# Substitutions in a minibinder against a Streptomyces maturase-domain protein

The target was a group II intron maturase-specific domain-containing protein from Streptomyces.

Target sequence: VRSWRLHHRTSLTEVDLARFINPIIRGWMAYYGAFYQSALHPLLERVNAYVMRWMRKKFERLRGRKKAQTAWNQAVARRPRFFAQWAWTTHAPRVW

Starting binder: QSEKFRRFKRSFRRFARSSRRSRRRGKLFSEEVLRELEKAIEELEKIGDDAFEVLLLVMRDYRAFMKAALAAQ

The two are predicted to dock like this:
Amino acid sequence: VRSWRLHHRTSLTEVDLARFINPIIRGWMAYYGAFYQSALHPLLERVNAYVMRWMRKKFERLRGRKKAQTAWNQAVARRPRFFAQWAWTTHAPRVW
Amino acid sequence: QSEKFRRFKRSFRRFARSSRRSRRRGKLFSEEVLRELEKAIEELEKIGDDAFEVLLLVMRDYRAFMKAALAAQ
């Protein structure tokens, strides 16, 4: 409930985004991961693509593909579990 | 807007409860959970705020995953 107070903000941060989606993604990985990993893996990569697209839209200096990929790689290296799906894959299918 | 968000939160909680109940019963996929997920998606769509774009896309993908899995049973 308190996690949903984002309506009172002018913009969504990457911390806010992770707080929204991580519980869903963790549930997917925990509940379905033992038996449906091959089916789940493309879904997790698609979530990475959504986050990459969001990042490029939110941060003007990251519109370019090279800068966006560099920023993504740095974020993964700094916080490899920041988004729950990064435990399995950090690949974001191309959105260029 | 705040009324739409309160309705979404209520629907999302129902979805979460149904998912937990299904898990306790050992059912990996459930039509009940899918129905509650669909209701939560509808309420989120009614808000129509770009701030929720990624959440909405994730929930829609979950819906597609559940549908495919149920059809395969």
């Amino acid at each position: 409930v308190r996690s949903w107070r984002l309506h009172h903000r002018t913009s969504l941060t990457e911390v806010d985004l992770a707080r929204f989606i991580n519980p869903i993604i963790r549930g997917w990985m925990a509940y379905y991961g033992a038996f449906y990993q091959s089916a789940l893996h493309p879904l997790l990569e698609r979530v990475n693509a959504y986050v990459m697209r969001w990042m490029r839209k939110k941060f003007e200096r990251l519109r370019g593909r090279k800068k966006a990929q560099t920023a993504w790689n740095q974020a993964v290296a700094r916080r490899p579990r920041f988004f729950a799906q990064w435990a399995w894959t950090t690949h974001a299918p191309r959105v260029w | 807007q705040s009324e739409k968000f309160r309705r979404f939160k209520r629907s999302f909680r129902r979805f979460a409860r149904s998912s937990r109940r299904s898990r306790r019963r050992g059912k990996l996929f459930s039509e009940e959970v899918l129905r509650e997920l669909e209701k939560a998606i509808e309420e989120l769509e009614k808000i129509g705020d770009d701030a929720f774009e990624v959440l909405l896309l994730v929930m829609r993908d979950y819906r597609a995953f559940m549908k495919a899995a149920l059809a395969a049973q």

All structures and outcomes described here were computed, and none was measured.

## Asp49 to Tyr and Ala51 to Leu

With the starting binder as the reference, changing Asp49 to Tyr and Ala51 to Leu made predicted binding much weaker. Loop residue Asp49 had only grazed target His7, and Ala51, in helix 3, target Leu12. The bulkier variant could not be placed reliably, so the cause remained unclear, and it was discarded.

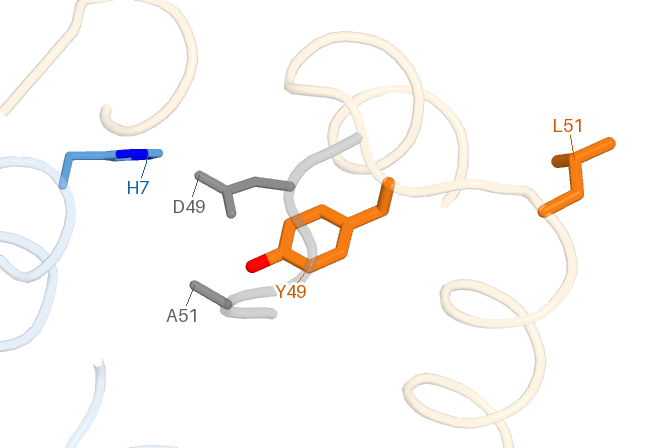
Asp49 to Tyr and Ala51 to Leu, laid onto the earlier pose, with old side chains gray, new ones orange and target His7 blue. In every panel, a dashed line is a polar contact in that particular model; the description keeps to bonds found in a majority of the models.

## Lys9 to Val

Changing Lys9 to Val in helix 1 was computed to be unfavorable and was not kept. Neither side chain made steady contact, but the pose shifted: binder Phe8 and Phe12 gained target Phe20, while binder Leu28 and Phe29 lost target Tyr36. Valine's modest helix propensity may have acted indirectly.

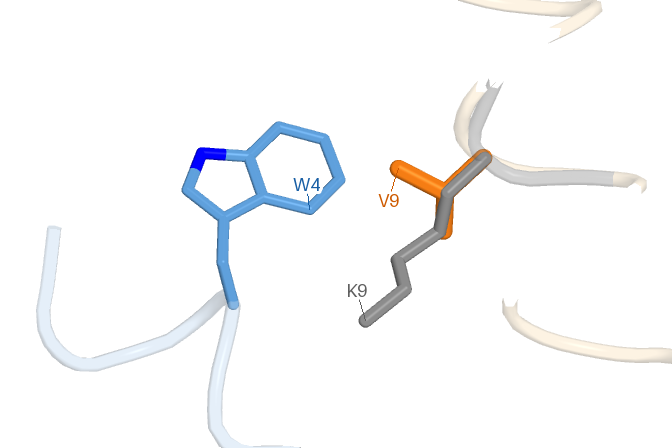
Lys9 to Val with target Trp4, the old binder laid onto the new pose.

## Ala51 to Glu and Phe52 to Tyr

The variant combining Ala51 to Glu and Phe52 to Tyr was predicted to bind better and became the reference. Where alanine had just reached target Leu12, glutamate lay against it, hydrogen-bonded to its backbone and formed a salt bridge with target Lys58. Residue 52 traded target His7 and Phe20 for Leu12, and a shift in pose brought binder Phe8, Lys9 and Phe12 onto target Phe20. The new polar bonds plausibly helped, although neither substitution was tested alone.

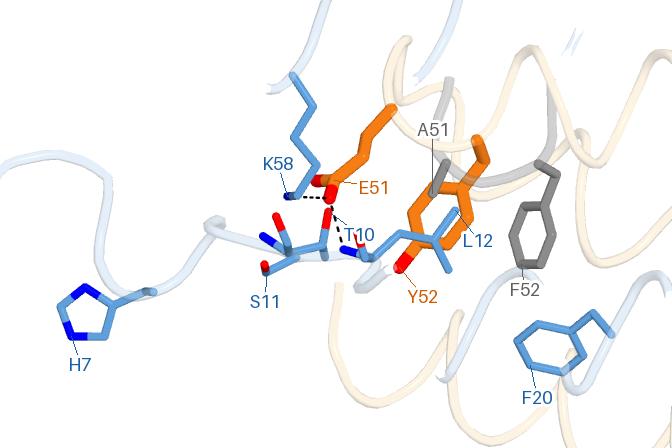
Ala51 to Glu and Phe52 to Tyr with target His7, Leu12, Phe20 and Lys58.

## Phe65 to Asp

The predicted effect of Phe65 to Asp was strongly negative. This helix 3 ring had nestled among target Trp28, Tyr31 and Tyr32, and the variant had no dependable binding mode. A small, charged carboxylate probably suited that aromatic patch poorly, offering little surface and being costly to strip of water.

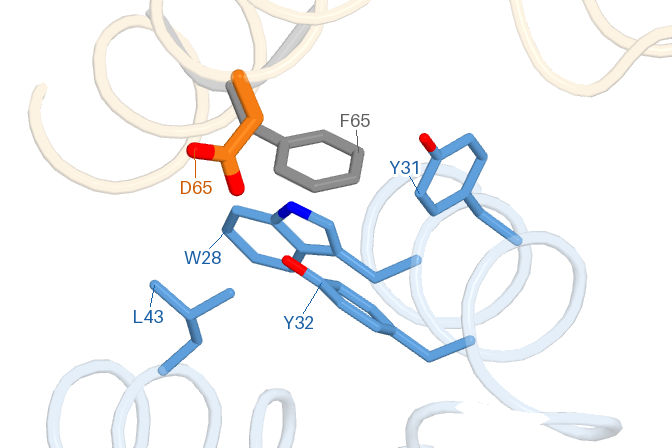
Phe65 to Asp, laid onto the earlier pose, with target Trp28, Tyr31 and Tyr32.

## Gln1 to Ser and Phe29 to Val

Predicted binding was stronger with Gln1 to Ser and Phe29 to Val, and both were carried forward. Serine gave up glutamine's marginal contact with target Thr10, while valine, in the loop, rested on target Tyr31 as phenylalanine had. Binder Val54 gained target Leu17. These small changes did not clearly explain the improvement.

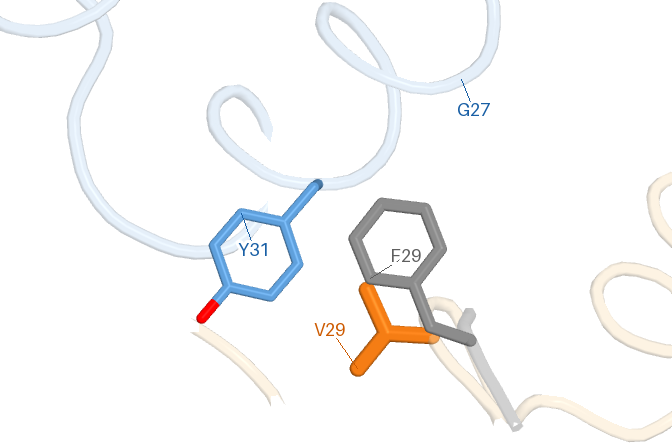
Phe29 to Val with target Gly27 and Tyr31.

## Arg23 to Lys and Glu51 to Pro

Together, Arg23 to Lys and Glu51 to Pro were far inferior by the score, and the binder's placement became uncertain. Arg23, in helix 1, had only skimmed the target around Gly27, whereas Glu51 had bonded to target Leu12 and Lys58. Proline lacks both a carboxylate and a backbone amide hydrogen, making it the likelier, though unproven, cause.

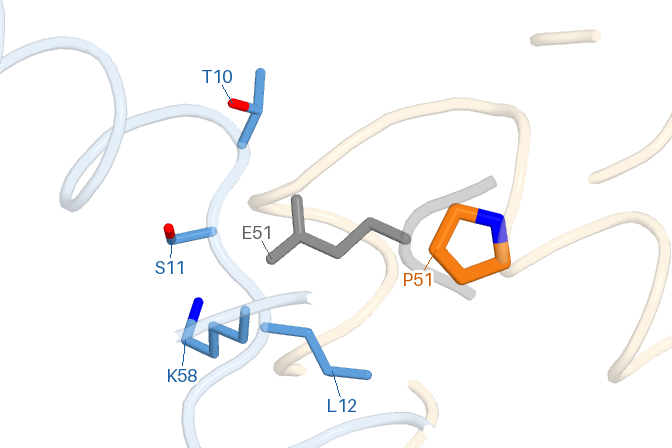
Glu51 to Pro, laid onto the earlier pose, with target Ser11, Leu12 and Lys58.

## Glu51 to Leu

On its own, Glu51 to Leu gave much weaker predicted binding. Leucine touched target Lys58, and its backbone hydrogen-bonded to target Trp54, but the salt bridge and the bond to the target's Leu12 backbone disappeared. Nonpolar bulk apparently could not replace the carboxylate, and the reference kept glutamate.

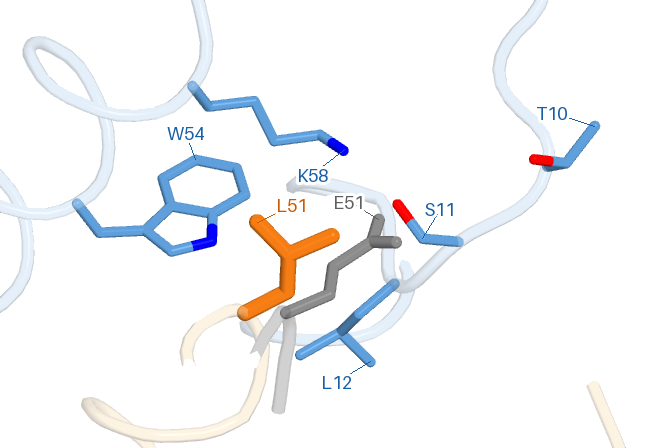
Glu51 to Leu with target Leu12, Trp54 and Lys58.

## Phe8 to Trp and Phe12 to Leu

A variant with Phe8 to Trp and Phe12 to Leu was predicted to bind far worse. Both helix 1 phenylalanines had pressed against target Phe20. Tryptophan kept that contact, but leucine scarcely reached it, and binder Phe5 lost it. The aromatic cluster seemed sensitive to shape, although either substitution could have disturbed it.

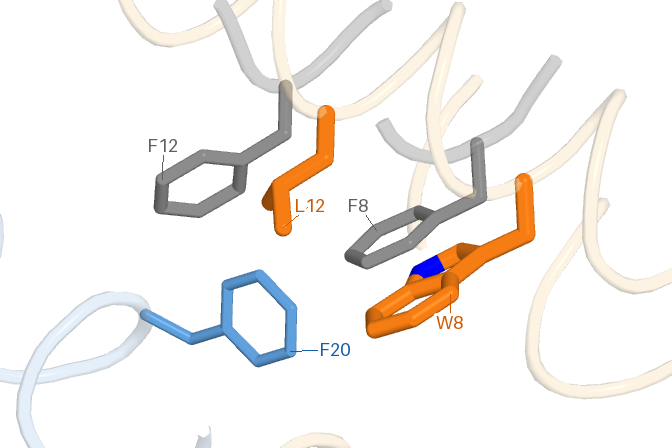
Phe8 to Trp and Phe12 to Leu with target Phe20.

## Val29 to Phe and Glu51 to Asp

Combining Val29 to Phe with Glu51 to Asp left predicted binding about the same, so the reference stood. Residue 29 still met target Tyr31. The shorter acid preserved the bonds to target Leu12 and Lys58 and added a backbone hydrogen bond to target Trp54, suggesting that either carboxylate could serve.

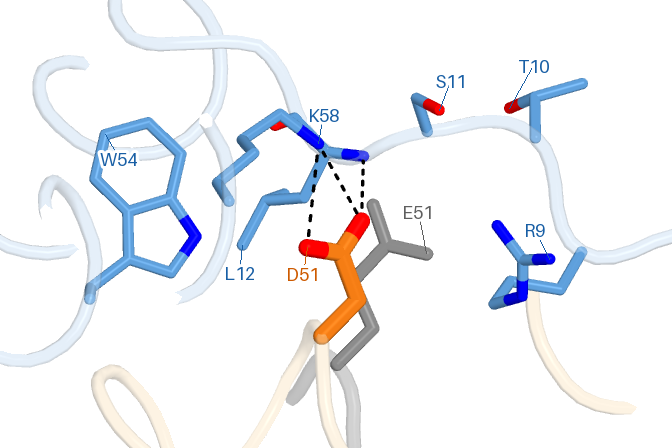
Glu51 to Asp with target Leu12, Trp54 and Lys58.

## Phe8 to Met and Arg23 to Val

The pair Phe8 to Met and Arg23 to Val was computed to be highly unfavorable. Methionine stayed on target Phe20, and Val23 exchanged arginine's glancing contacts for packing against target Tyr31, which binder Val29 lost. Removing an aromatic ring or placing a β-branched residue in helix 1 might have been responsible; the contacts did not settle the question.

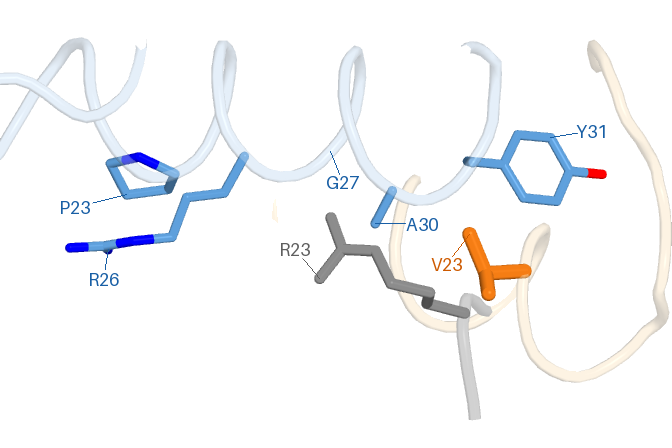
Arg23 to Val with target Pro23, Arg26, Gly27, Ala30 and Tyr31.

## Leu57 to Met and Ala69 to Leu

Predicted binding was far weaker after Leu57 to Met and Ala69 to Leu, both in helix 3. Methionine retained target Tyr50 and added Arg53, while residue 69 moved from target Tyr31 to Tyr32 and Tyr36. However, binder Asp61 and Phe65 both lost target Trp28. The added reach may have come at the expense of central packing.

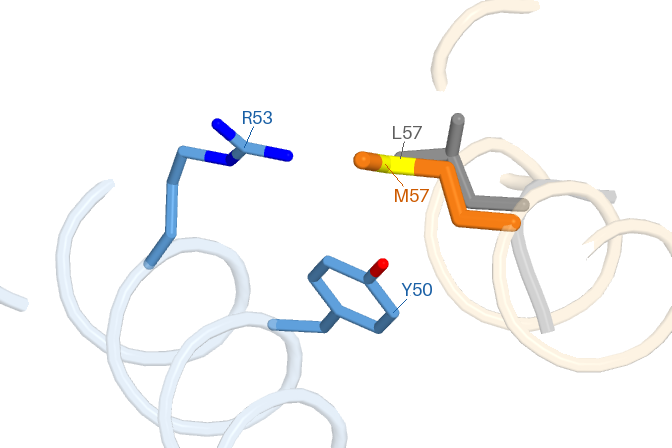
Leu57 to Met with target Tyr50 and Arg53.

## Phe12 to Ile and Glu51 to Arg

Changing Phe12 to Ile and Glu51 to Arg had a large negative predicted effect. The pose shifted, and binder residues 5, 8 and 12 all left target Phe20. Arginine still touched target Leu12 but lost glutamate's polar bonds, and target Lys58 may have repelled it. With both regions disrupted, the blame could not be apportioned.

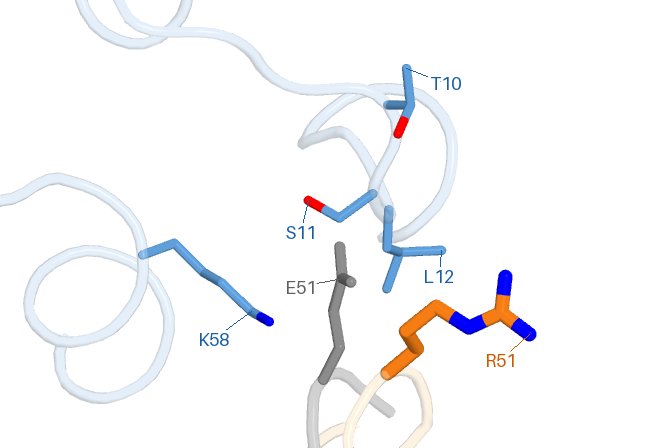
Glu51 to Arg with target Ser11, Leu12 and Lys58.

## Glu51 to Asp and Phe65 to Leu

The variant bearing Glu51 to Asp and Phe65 to Leu was inferior to the reference by the score. Aspartate again maintained the bonds to target Leu12 and Lys58. Leucine kept target Trp28 and Tyr32 but lost Tyr31. Because aspartate had been tolerated earlier, reduced coverage of the aromatic patch was the more probable explanation.

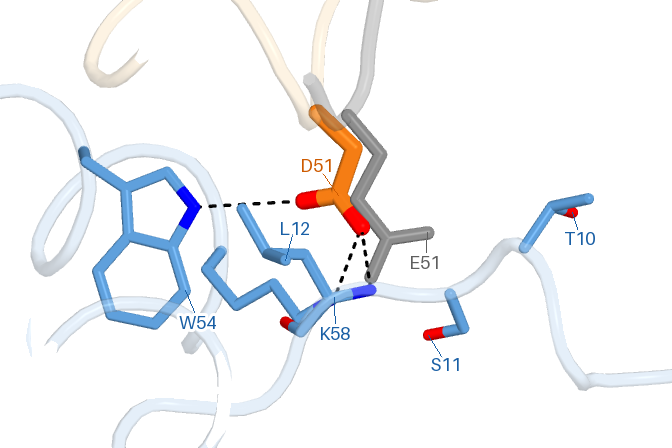
Glu51 to Asp with target Ser11, Leu12, Trp54 and Lys58.

## Phe12 to Ile and Met59 to Asp

With Phe12 to Ile and Met59 to Asp, the design was predicted to bind much worse. In a shifted pose, residue 12 moved from target Phe20 to Ile24, and binder Phe5 also lost Phe20. Aspartate, in helix 3, gave up methionine's faint contact with target Ile24. Either the broken aromatic cluster or a charge near nonpolar surface could have contributed.

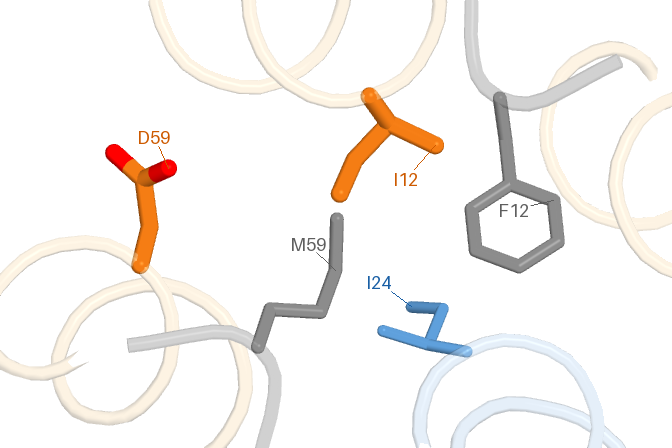
Phe12 to Ile and Met59 to Asp with target Ile24, the old binder laid onto the new pose.

## Val54 to Ala

The substitution Val54 to Ala was computed to be favorable and entered the reference. Valine had contacted target Leu17, Tyr50 and Trp54, and alanine kept the aromatic partners. Binder Asp50 gained a salt bridge to target Lys57, although Glu51 no longer showed its bridge to target Lys58. A smaller, helix-favoring residue perhaps let helix 3 sit more comfortably.

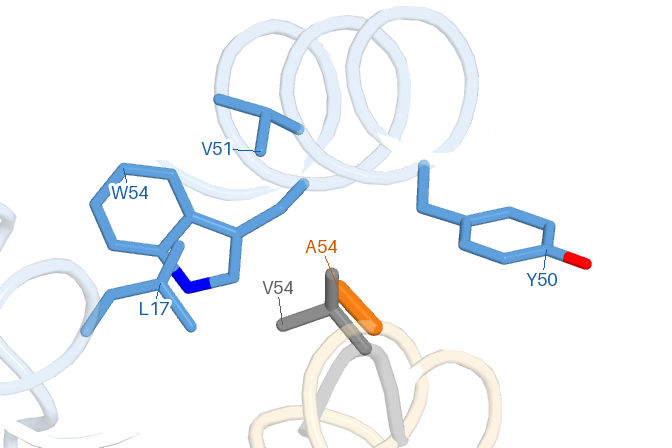
Val54 to Ala with target Leu17, Tyr50 and Trp54.

## Tyr62 to Asp

Predicted binding became much weaker with Tyr62 to Asp. The helix 3 tyrosine had covered target Ile24 and Trp28, and without it no trustworthy pose emerged. As at binder position 65, a short acid was probably a poor match for hydrophobic surface.

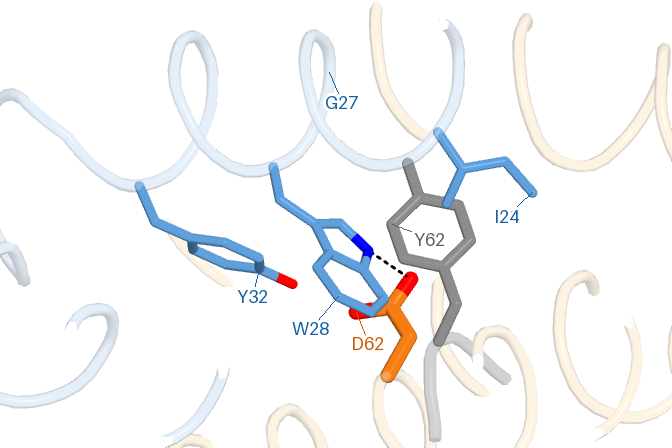
Tyr62 to Asp, laid onto the earlier pose, with target Ile24 and Trp28.

## Phe15 to Tyr and Phe65 to Tyr

The joint predicted effect of Phe15 to Tyr and Phe65 to Tyr was negative, and the binder adopted a different pose. Residue 15, in helix 1, left target Ile24 to hydrogen-bond with the backbone of target Ala39. Residue 65 left the aromatic patch for target Arg46 and Pro93. One or both hydroxyls may have fitted the original sites poorly.

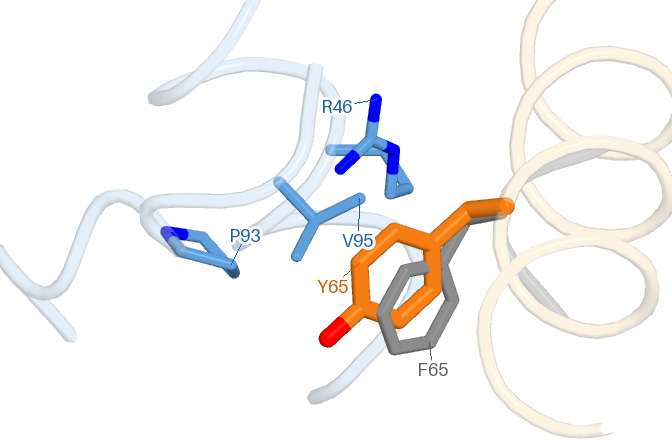
Phe65 to Tyr with target Arg46, Pro93 and Val95, the old binder laid onto the new pose.

## Glu51 to Asp

Alone, Glu51 to Asp was computed to be roughly neutral, and the reference was retained. Aspartate kept the hydrogen bond to the target's Leu12 backbone and added bonds to target Trp54 and Lys58, but lost packing against target Ser11 and Leu12. The gains and losses apparently balanced.

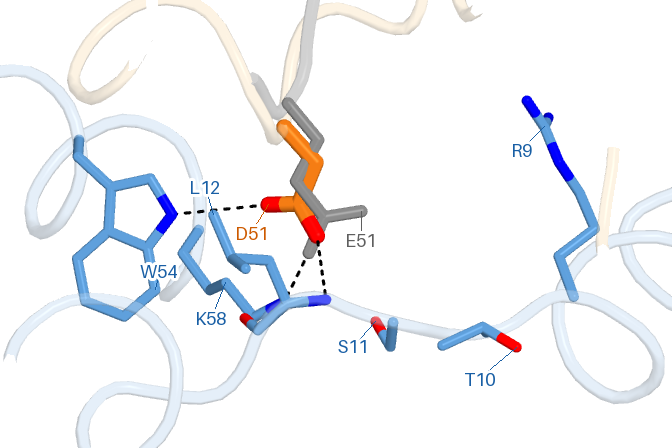
Glu51 to Asp with target Ser11, Leu12, Trp54 and Lys58.

## The final design and what the target favors

The best design carried Gln1 to Ser, Phe29 to Val, Ala51 to Glu, Phe52 to Tyr and Val54 to Ala. It was predicted to bind far better than the starting binder, with a confidently modelled interface.

Final binder: SSEKFRRFKRSFRRFARSSRRSRRRGKLVSEEVLRELEKAIEELEKIGDDEYEALLLVMRDYRAFMKAALAAQ

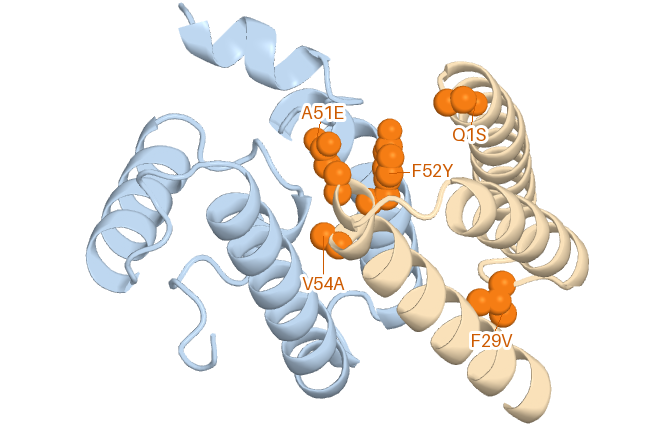
The final complex, with the target pale blue, the binder pale orange and side chains that differ from the start as orange spheres.

The predictions favored a broad hydrophobic face. Binder Phe5, Phe8 and Phe12 gathered around target Phe20, binder Phe15 and Tyr62 covered target Ile24, and binder Phe65 met target Trp28, Tyr31 and Tyr32. At binder position 54, beside target Tyr50 and Trp54, alanine was preferred to valine.

They also favored an acid, either glutamate or aspartate, at binder position 51, near the target's Leu12 backbone and Lys58. Binder Asp50 and Glu53 paired with target Lys57, and binder Asp61 with target Arg46, although these acids were never varied.

The predictions argued most directly against aspartate at binder positions 62 and 65 and leucine at 51. Variants that replaced Phe8, Phe12 or Phe15, put proline or arginine at 51, or put leucine or tyrosine at 65 were also disfavored, but each carried a second substitution, so those warnings are less certain.